Target, ribosome-binding factor A from the Terrabacteria group (possibly a single domain): MPSHKIAKISSDIARVISEILFEDARDEILKSITITGCKVARDLSYAKVYFTSLRDMDRKSLVKEVNEASSFIRGEVANRLDLRHTPILEFVYDESIEYAKNIEDIIKEIHEGD

Starting design, a 68-residue minibinder: SEEYERKLDEFGYRLRKLIVRALRRDNDVVAKKAHALLAAVINGDISVDEGLRRIAELEAEAERAERQ

A model of the two together, with the target as the first chain:
């Protein structure tokens, strides 16, 4: 599959999962999840779905809880996104969040977006 | 405290709602800024009060982008 098509599919999956979690999740842990990105295999066999949460919870426990919902979320993705094959989802904590930009840079970006 | 928890819940809800709004409109600028703001609050680099002020600014930015 061409790489530009995979990038679009990755973006669509991230958006749809974000919608599912925000609009349809009933579990308080799932409701707290913010999707930060997605990487999809070229054959659509699986996707790594990156996330973070404001919830004060052990990270390993959080990842376990989110992945217990993986099949439910995959089913909802299949209902909303017309793919030849809906990938198996593996949720991973976004470790890059710990390298957040300097707070001054963050404030500058927000103000310049006025 | 109970007030802090309420503010954190409000920030989290508004942030997640904004991200969905931005993604639906292909507004990558607002989505990236929202992710950066979330990271800043998670890491304790800014307070939840500052987070609430900044989320209001991002919401206005999203609205302006949608009016064009």
């Amino acid at each position: 599959m061409p790489s530009h098509k995979i990038a679009k599919i990755s973006s669509d999956i991230a958006r749809v999962i974000s919608e599912i979690l925000f609009e349809d999740a009933r579990d308080e842990i799932l409701k707290s999840i913010t999707i930060t990105g997605c990487k999809v295999a070229r054959d659509l066999s699986y996707a790594k779905v990156y996330f973070t949460s404001l919830r004060d919870m052990d990270r390993k426990s959080l990842v376990k809880e989110v992945n217990e919902a993986s099949s439910f979320i995959r089913g909802e993705v299949a209902n909303r996104l017309d793919l030849r094959h809906t990938p198996i989802l593996e949720f991973v904590y976004d470790e890059s969040i710990e390298y957040a930009k300097n707070i001054e840079d963050i404030i500058k970006e927000i103000h310049e977006g006025d | 405290s109970e007030e802090y928890e309420r503010k954190l819940d409000e920030f989290g809800y508004r942030l997640r709602k904004l991200i969905v709004r931005a993604l639906r409109r292909d507004n990558d600028v607002v989505a990236k800024k929202a992710h950066a703001l979330l990271a800043a609050v998670i890491n304790g680099d800014i307070s939840v009060d500052e987070g609430l002020r900044r989320i209001a600014e991002l919401e206005a930015e999203a609205e302006r982008a949608e009016r064009q």

The site on the target included a helical face bearing Arg15, Ser18, Glu19, Phe22 and Glu23. It continued past Lys31 and Ser32 to the strand residues Thr34, Ile35, Thr36 and Thr52, the loop residue Leu54 and the helical Ile97. The binder met it mainly with helices 1 and 2. All structures here were modeled, so every effect on binding is a prediction, not a measurement. Each candidate was built on the best design so far, called the reference, and compared with it. Replacements always refer to the binder.

The first candidate combined R24Q, A39N, R54A and R64Y. Binder Arg24, on helix 1, had formed salt bridges with target Glu19 and Glu23, and Ala39, on helix 2, had rested against target Ile97. On helix 3, Arg54 had grazed target Ile110 and Arg64 had no lasting contact. Predicted affinity was much lower. Gln24 hydrogen-bonded to Glu19, but the other new residues made no steady contact, and binder Asn43 lost its hydrogen bond to the Ile97 backbone. Removing a positive charge beside the glutamates probably contributed.

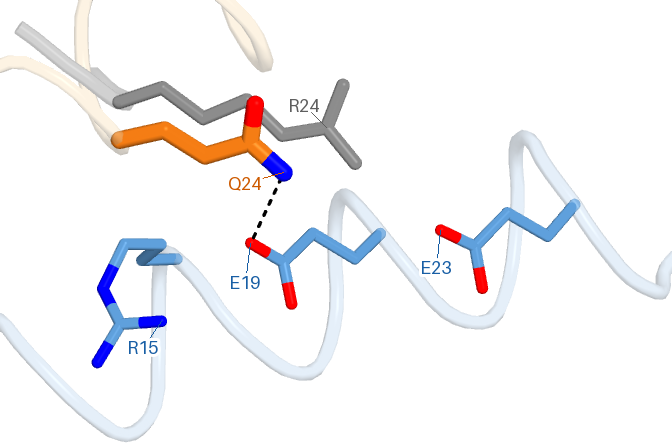
R24Q near target Arg15, Glu19 and Glu23, with the old side chain gray, the new one orange and target residues blue. Each close-up shows one of several predicted models, with close polar atoms joined by dashes; the description keeps to bonds found in a majority of the models.

L23R and E57K came next. Binder Leu23, on helix 1, had packed against target Arg15, while Glu57, on helix 3, had no regular partner. The pair came out behind in the prediction. Arg23 lay against target Ala14 and Arg15 and hydrogen-bonded to Ser18 and the Ile35 backbone, and Lys57 paired with target Asp114. These gains did not explain the result, though burying a charge beside Arg15 may have been costly.

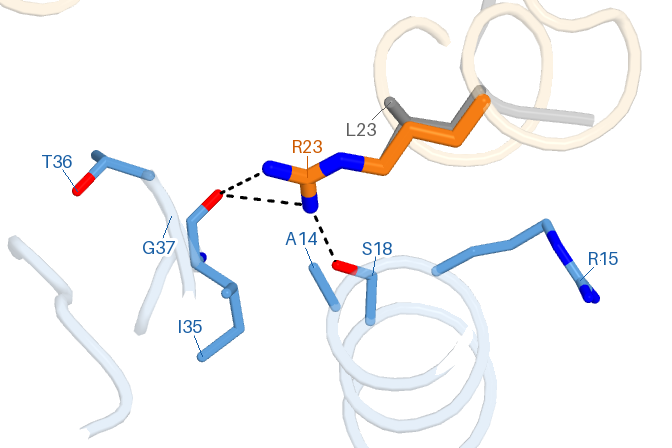
L23R with target Ala14, Arg15, Ser18 and Ile35.

Another candidate carried V20A, K33E, L38M and I46V. Binder Val20, on helix 1, had sat against target Ser18, Glu19 and Phe22, and Leu38, on helix 2, against target Thr34, Thr52 and Leu54. Lys33 and Ile46 had no stable contacts. It was expected to be a far weaker binder. No reliable binding arrangement emerged, possibly because two closely fitted nonpolar side chains changed shape together.

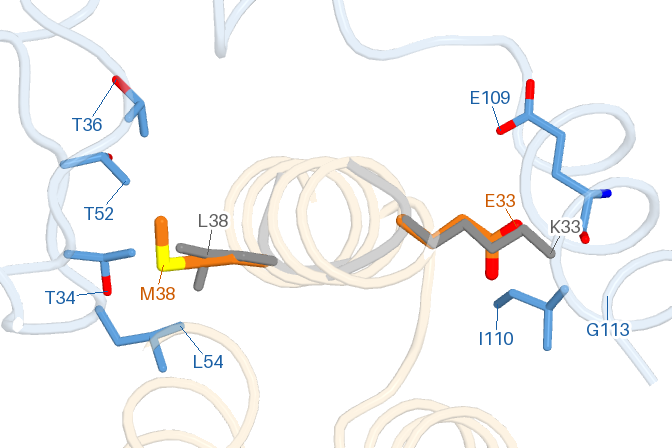
L38M and K33E laid onto the reference pose, with target Thr34, Thr52, Leu54 and Ile110.

A39I and N43Y changed helix 2, where Ala39 had touched target Ile97 and Asn43 had hydrogen-bonded to its backbone. The combination was predicted to be very damaging. Ile39 still met Ile97, but Tyr43 only brushed target Ile97 and Tyr99. The larger side chains apparently gained too little packing to make up for the lost hydrogen bond.

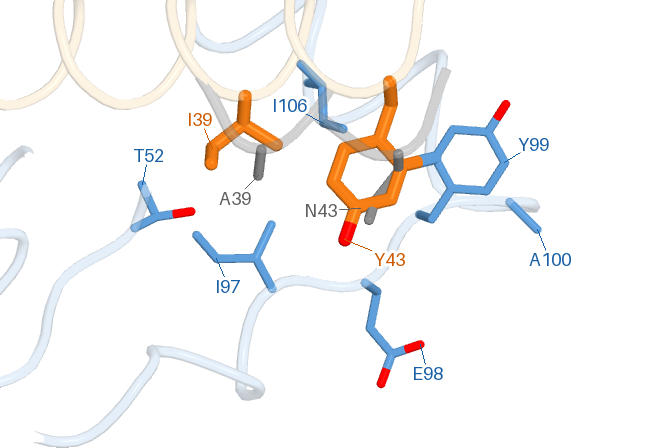
N43Y and A39I near target Ile97, Glu98 and Tyr99.

L8F and L23E altered helix 1, whose Leu8 had leaned on target Leu54 and whose Leu23 had met target Arg15. Predicted affinity fell sharply, and the binder could not be placed with confidence. Glutamate might in principle pair with Arg15, but it offers less nonpolar surface than leucine, and a ring at position 8 may have crowded Leu54.

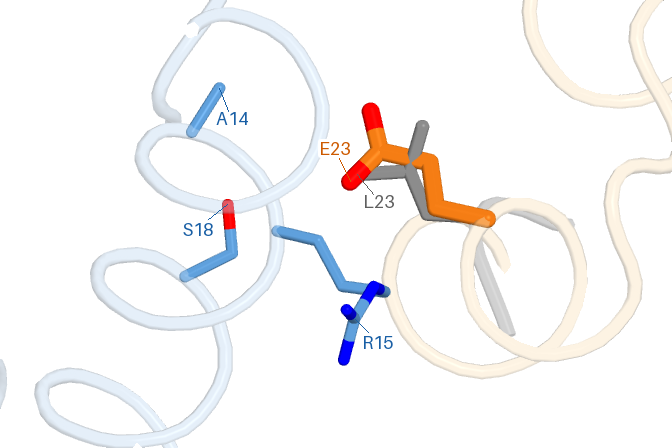
L23E beside target Ala14, Arg15 and Ser18.

F11H, Y13F, L58F and E61R were tested together. On helix 1, Phe11 had packed against target Leu54 and Tyr13 against target Phe22. Leu58 and Glu61, on helix 3, had no persistent contacts. This candidate finished far behind in the prediction, without a dependable model of the complex. A polar histidine next to Leu54 was one plausible cause.

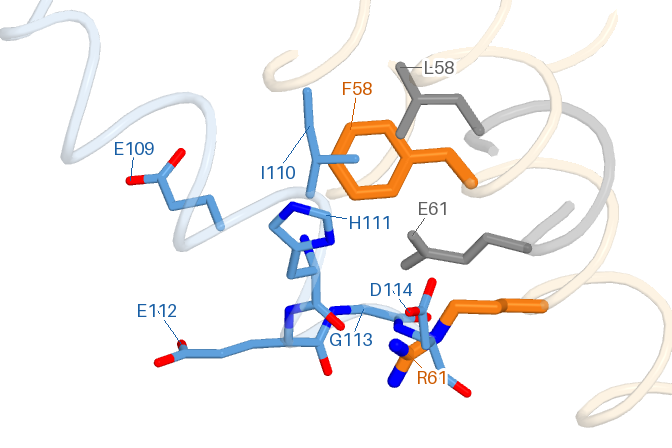
E61R and L58F laid onto the reference pose, with target Glu109 through Asp114.

L23W, at the leucine facing target Arg15, was paired with E61N, at a helix 3 position without a steady contact. A weaker binder was expected. Trp23 spread across target Ala14, Arg15 and Ser18, while Asn61 found no partner. Covering more surface brought no apparent benefit, and the contacts did not show why.

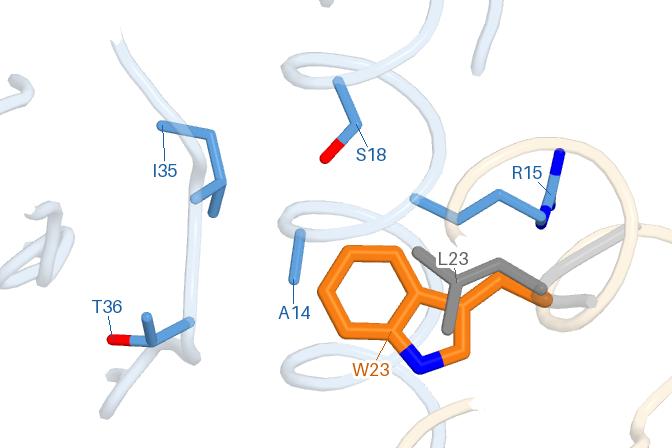
L23W against target Ala14, Arg15 and Ser18.

D26G and H35F followed. Binder Asp26, in a loop, had no steady contact. His35, on helix 2, had packed against target Thr36 and hydrogen-bonded to the backbone of target Ile35. Predicted affinity was higher, and this candidate became the reference, carrying both replacements forward. Phe35 kept the Thr36 contact without the hydrogen bond, Gly26 stayed off the target, and binder Ile42 now reached target Ile97. A nonpolar ring may have suited the threonine's methyl group, or glycine may have eased the turn between helices, but the two were not tested separately.

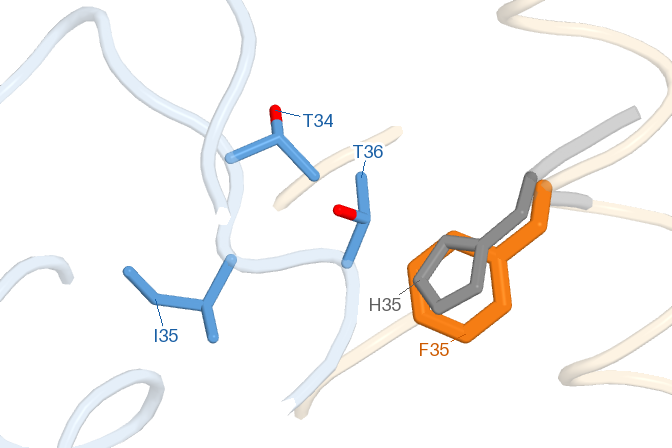
H35F with target Thr34, Ile35 and Thr36.

The new reference received I19L, L23F, I42A and I46R. Binder Ile19, on helix 1, had grazed target Thr34, and Leu23 had met target Arg15. Ile42, on helix 2, had packed against target Thr52, Leu54 and Ile97, while Ile46, in a loop, had no regular partner. The set was predicted to be highly damaging. Phe23 added target Ser18 and binder Arg16 reached Thr34, but Ala42 hardly touched Leu54, and binder Asn43 lost its hydrogen bond to Ile97. Alanine was probably too short to fill the space isoleucine had occupied.

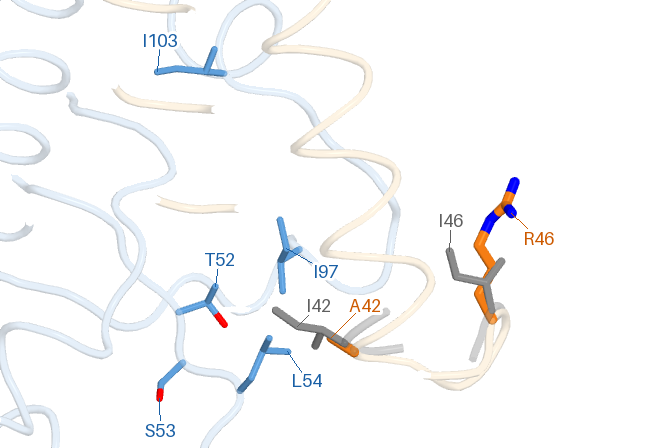
I42A and I46R near target Thr52, Leu54, Ile97 and Ile103.

L8M, L38N, A39N and D45L made up the next candidate. Binder Leu8 had contacted target Leu54, and Leu38 had covered target Thr34, Thr52 and Leu54. Ala39 had lightly touched target Ile97, and Asp45, in a loop, had rested on target Ile103. Predicted affinity was far lower, with no trustworthy placement of the binder. Polar amides facing a largely nonpolar patch were a likely liability.

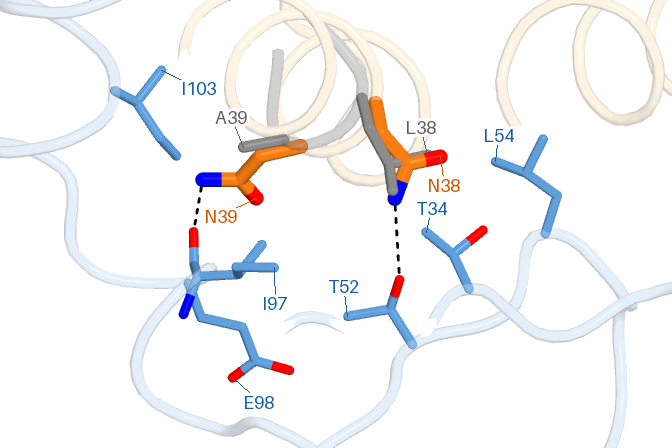
L38N and A39N with target Thr34, Thr52, Leu54 and Ile97.

I19L and L38V changed the isoleucine that had skimmed target Thr34 and the leucine spanning target Thr34, Thr52 and Leu54. The result was expected to be a much weaker binder. Leu19 only brushed target Thr34 and Ile35. Val38 kept Leu54, which binder Val41 also reached, but lost the threonines. The shorter side chain probably could not span the patch, and valine also favors helices less than leucine does.

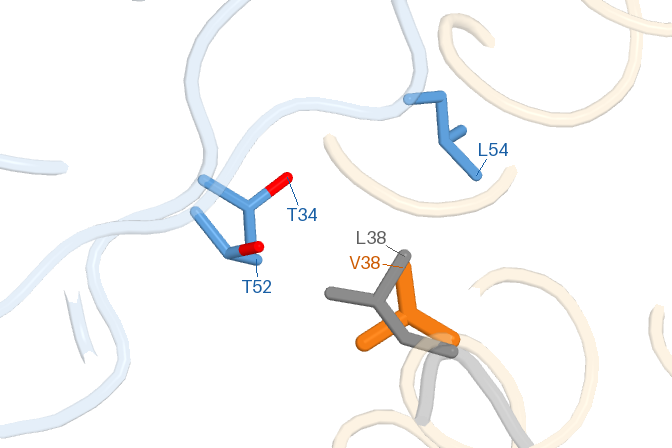
L38V beside target Thr34, Thr52 and Leu54.

D9Y and K17Y placed tyrosines on helix 1, where Asp9 had just reached target Arg55 and Lys17 had lain against target Phe22. They came out far behind in the prediction. Tyr17 kept the Phe22 contact, Tyr9 grazed target Glu28 instead of Arg55, and binder Asn43 lost its hydrogen bond to target Ile97. Losing the negative charge near Arg55 may have mattered, but the contacts did not account for so large a drop.

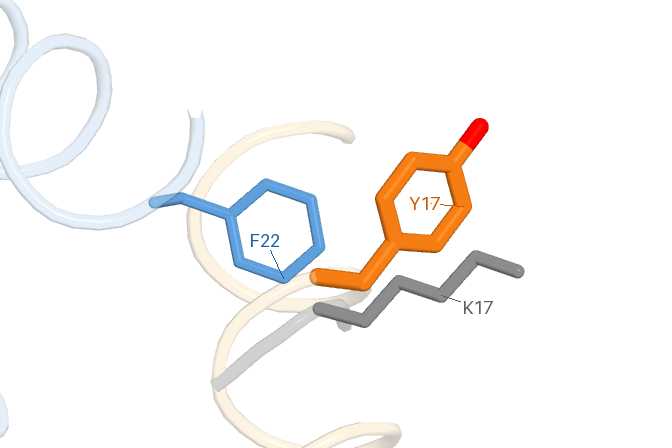
K17Y next to target Phe22.

In V20K with A40L, the outgoing valine had nestled against target Ser18, Glu19 and Phe22, and the alanine, on helix 2, had made slight contact with target Ile103. Predicted affinity dropped steeply, and no convincing complex was modeled. Despite the nearby glutamates, lysine may have fitted poorly. Together with the earlier alanine, this suggested that position 20 needed valine's size and shape, though neither replacement was tested alone.

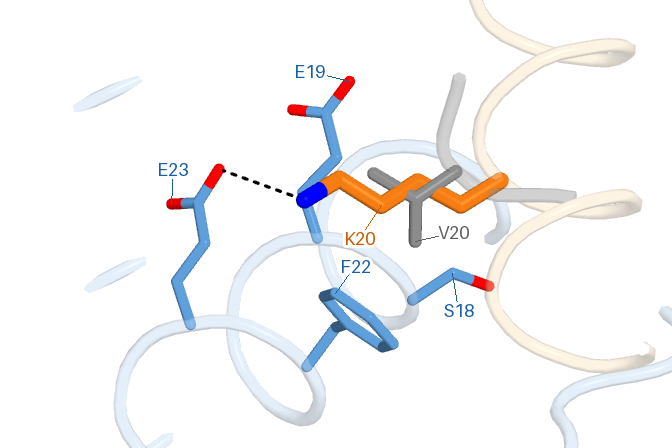
V20K among target Ser18, Glu19, Phe22 and Glu23.

R24F and L38F replaced the arginine paired with target Glu19 and Glu23 and the leucine over target Thr34, Thr52 and Leu54. This was predicted to be severely damaging. The binder's position was left uncertain. Phenylalanine cannot form salt bridges, and its rigid ring may not have matched the space that leucine filled.

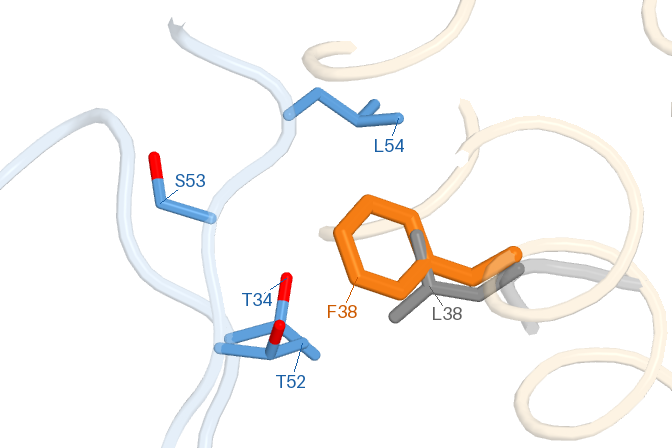
L38F laid onto the reference pose, with target Thr34, Thr52, Ser53 and Leu54.

L23F returned alongside F35N, at the binder positions that had packed against target Arg15 and Thr36, respectively. The candidate was expected to bind far more weakly. Phe23 touched target Ala14, Arg15 and Ser18, and Asn35 still met Thr36. Binder Arg54 gained target Ile107, while binder Ile42 lost target Ile97. Both histidine and phenylalanine had offered a ring at position 35, so asparagine may have been too small, although Phe23 could equally have been responsible.

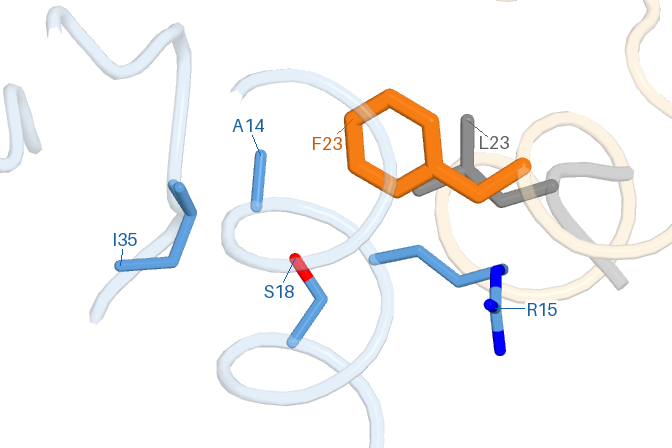
L23F with target Ala14, Arg15, Ser18 and Ile35.

L8V, R24K, A36V and I42F were introduced together. Binder Leu8 had met target Leu54, and Arg24 had paired with target Glu19 and Glu23. On helix 2, Ala36 had grazed target Ile106, and Ile42 had covered target Thr52, Leu54 and Ile97. Predicted affinity was lower. Val8 kept Leu54, Val36 packed against Ile106, and binder Leu38 gained Ile97. Lys24 touched Glu19 but kept a salt bridge only to Glu23, while Phe42 exchanged Thr52 for target Tyr93. Lysine's smaller charged group and the shifted packing may have outweighed the gains.

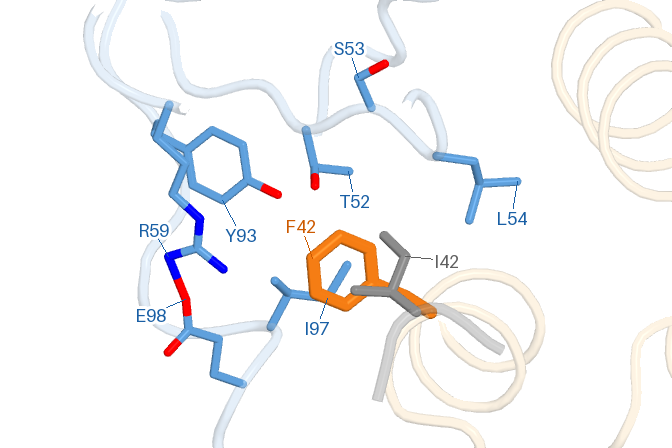
I42F near target Thr52, Leu54, Tyr93 and Ile97.

R24Y and I42W again changed the arginine facing target Glu19 and Glu23 and the isoleucine against target Thr52, Leu54 and Ile97. The prediction put this candidate far behind, and its binding geometry was unresolved. Tyrosine removed the positive charge, as glutamine and phenylalanine had, and tryptophan may have been too bulky for the patch.

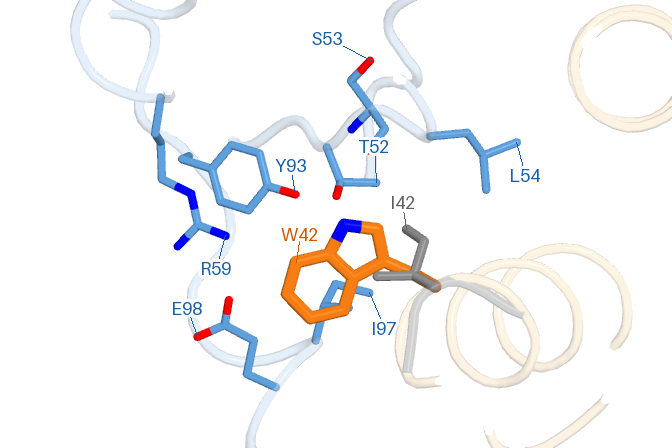
I42W laid onto the reference pose, with target Thr52, Leu54, Tyr93 and Ile97.

Y13H, K32S, G44K and R54Q formed another candidate. Binder Tyr13 had packed against target Phe22, and Arg54 had brushed target Ile107. Lys32, on helix 2, and Gly44, in a loop, had no lasting contacts. The set was predicted to be advantageous and became the reference. His13 kept the Phe22 contact, the other new residues had no steady partners, and binder Ile42 lost target Ile97. These contacts did not explain the gain, and no single replacement could be credited.

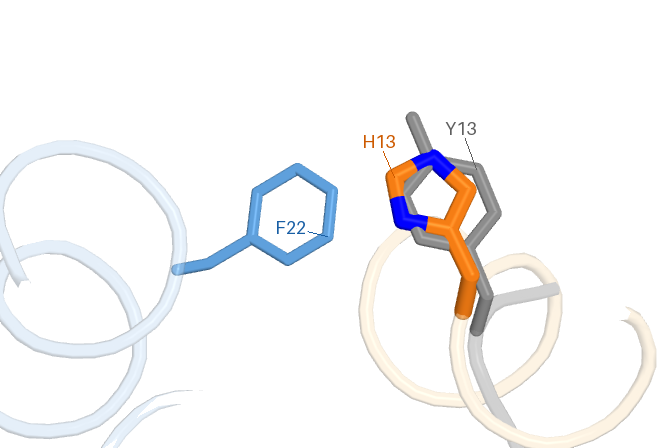
Y13H against target Phe22.

That candidate was the best overall, with much higher predicted affinity than the starting design and a confidently modeled interface. It carried Y13H, D26G, K32S, H35F, G44K and R54Q.

Final design: SEEYERKLDEFGHRLRKLIVRALRRGNDVVASKAFALLAAVINKDISVDEGLRQIAELEAEAERAERQ

In this model, binder Asp9 formed a salt bridge with target Arg55, and binder Asp45 with target Lys101. Binder Asn43 packed against Lys101 instead of hydrogen-bonding to target Ile97, and binder Val41 lay against target Leu54.

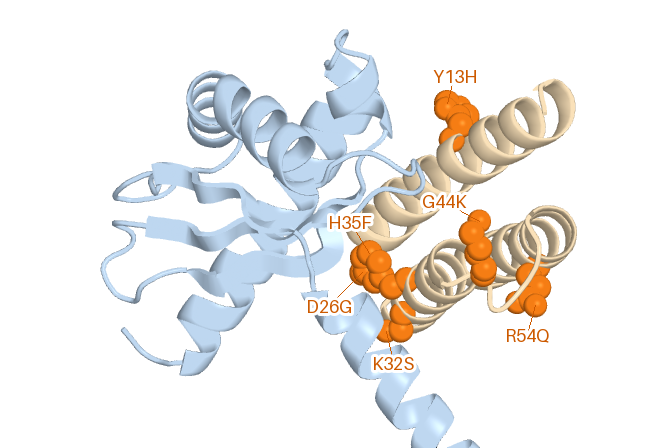
The whole final complex, with the target pale blue, the binder pale orange and side chains that differ from the start as orange spheres.

Because replacements always came in groups, the preferences at individual positions remained inferences. On helix 1, the predictions favored a compact valine at 20 against target Ser18, Glu19 and Phe22, leucine at 23 against target Arg15, and arginine at 24 for target Glu19 and Glu23. Target Phe22 was covered by a ring at binder position 13, with histidine sufficing, and by binder Lys17 and Arg16. Arg16, which was never varied, also hydrogen-bonded to the backbone of target Lys31 and Ser32.

Around target Leu54 and the neighboring threonines, the predictions favored closely fitted nonpolar side chains on the binder: Leu8, Phe11, Leu38 and Ile42, with Phe35 over target Thr36 and a small Ala39 beside target Ile97. Binder Asp9 and Asp45 complemented the positive charges at the edge. The predictions disfavored candidates that removed the charge at 24, put charged or aromatic residues at 23, or made positions 20, 38 or 42 smaller, bulkier or polar.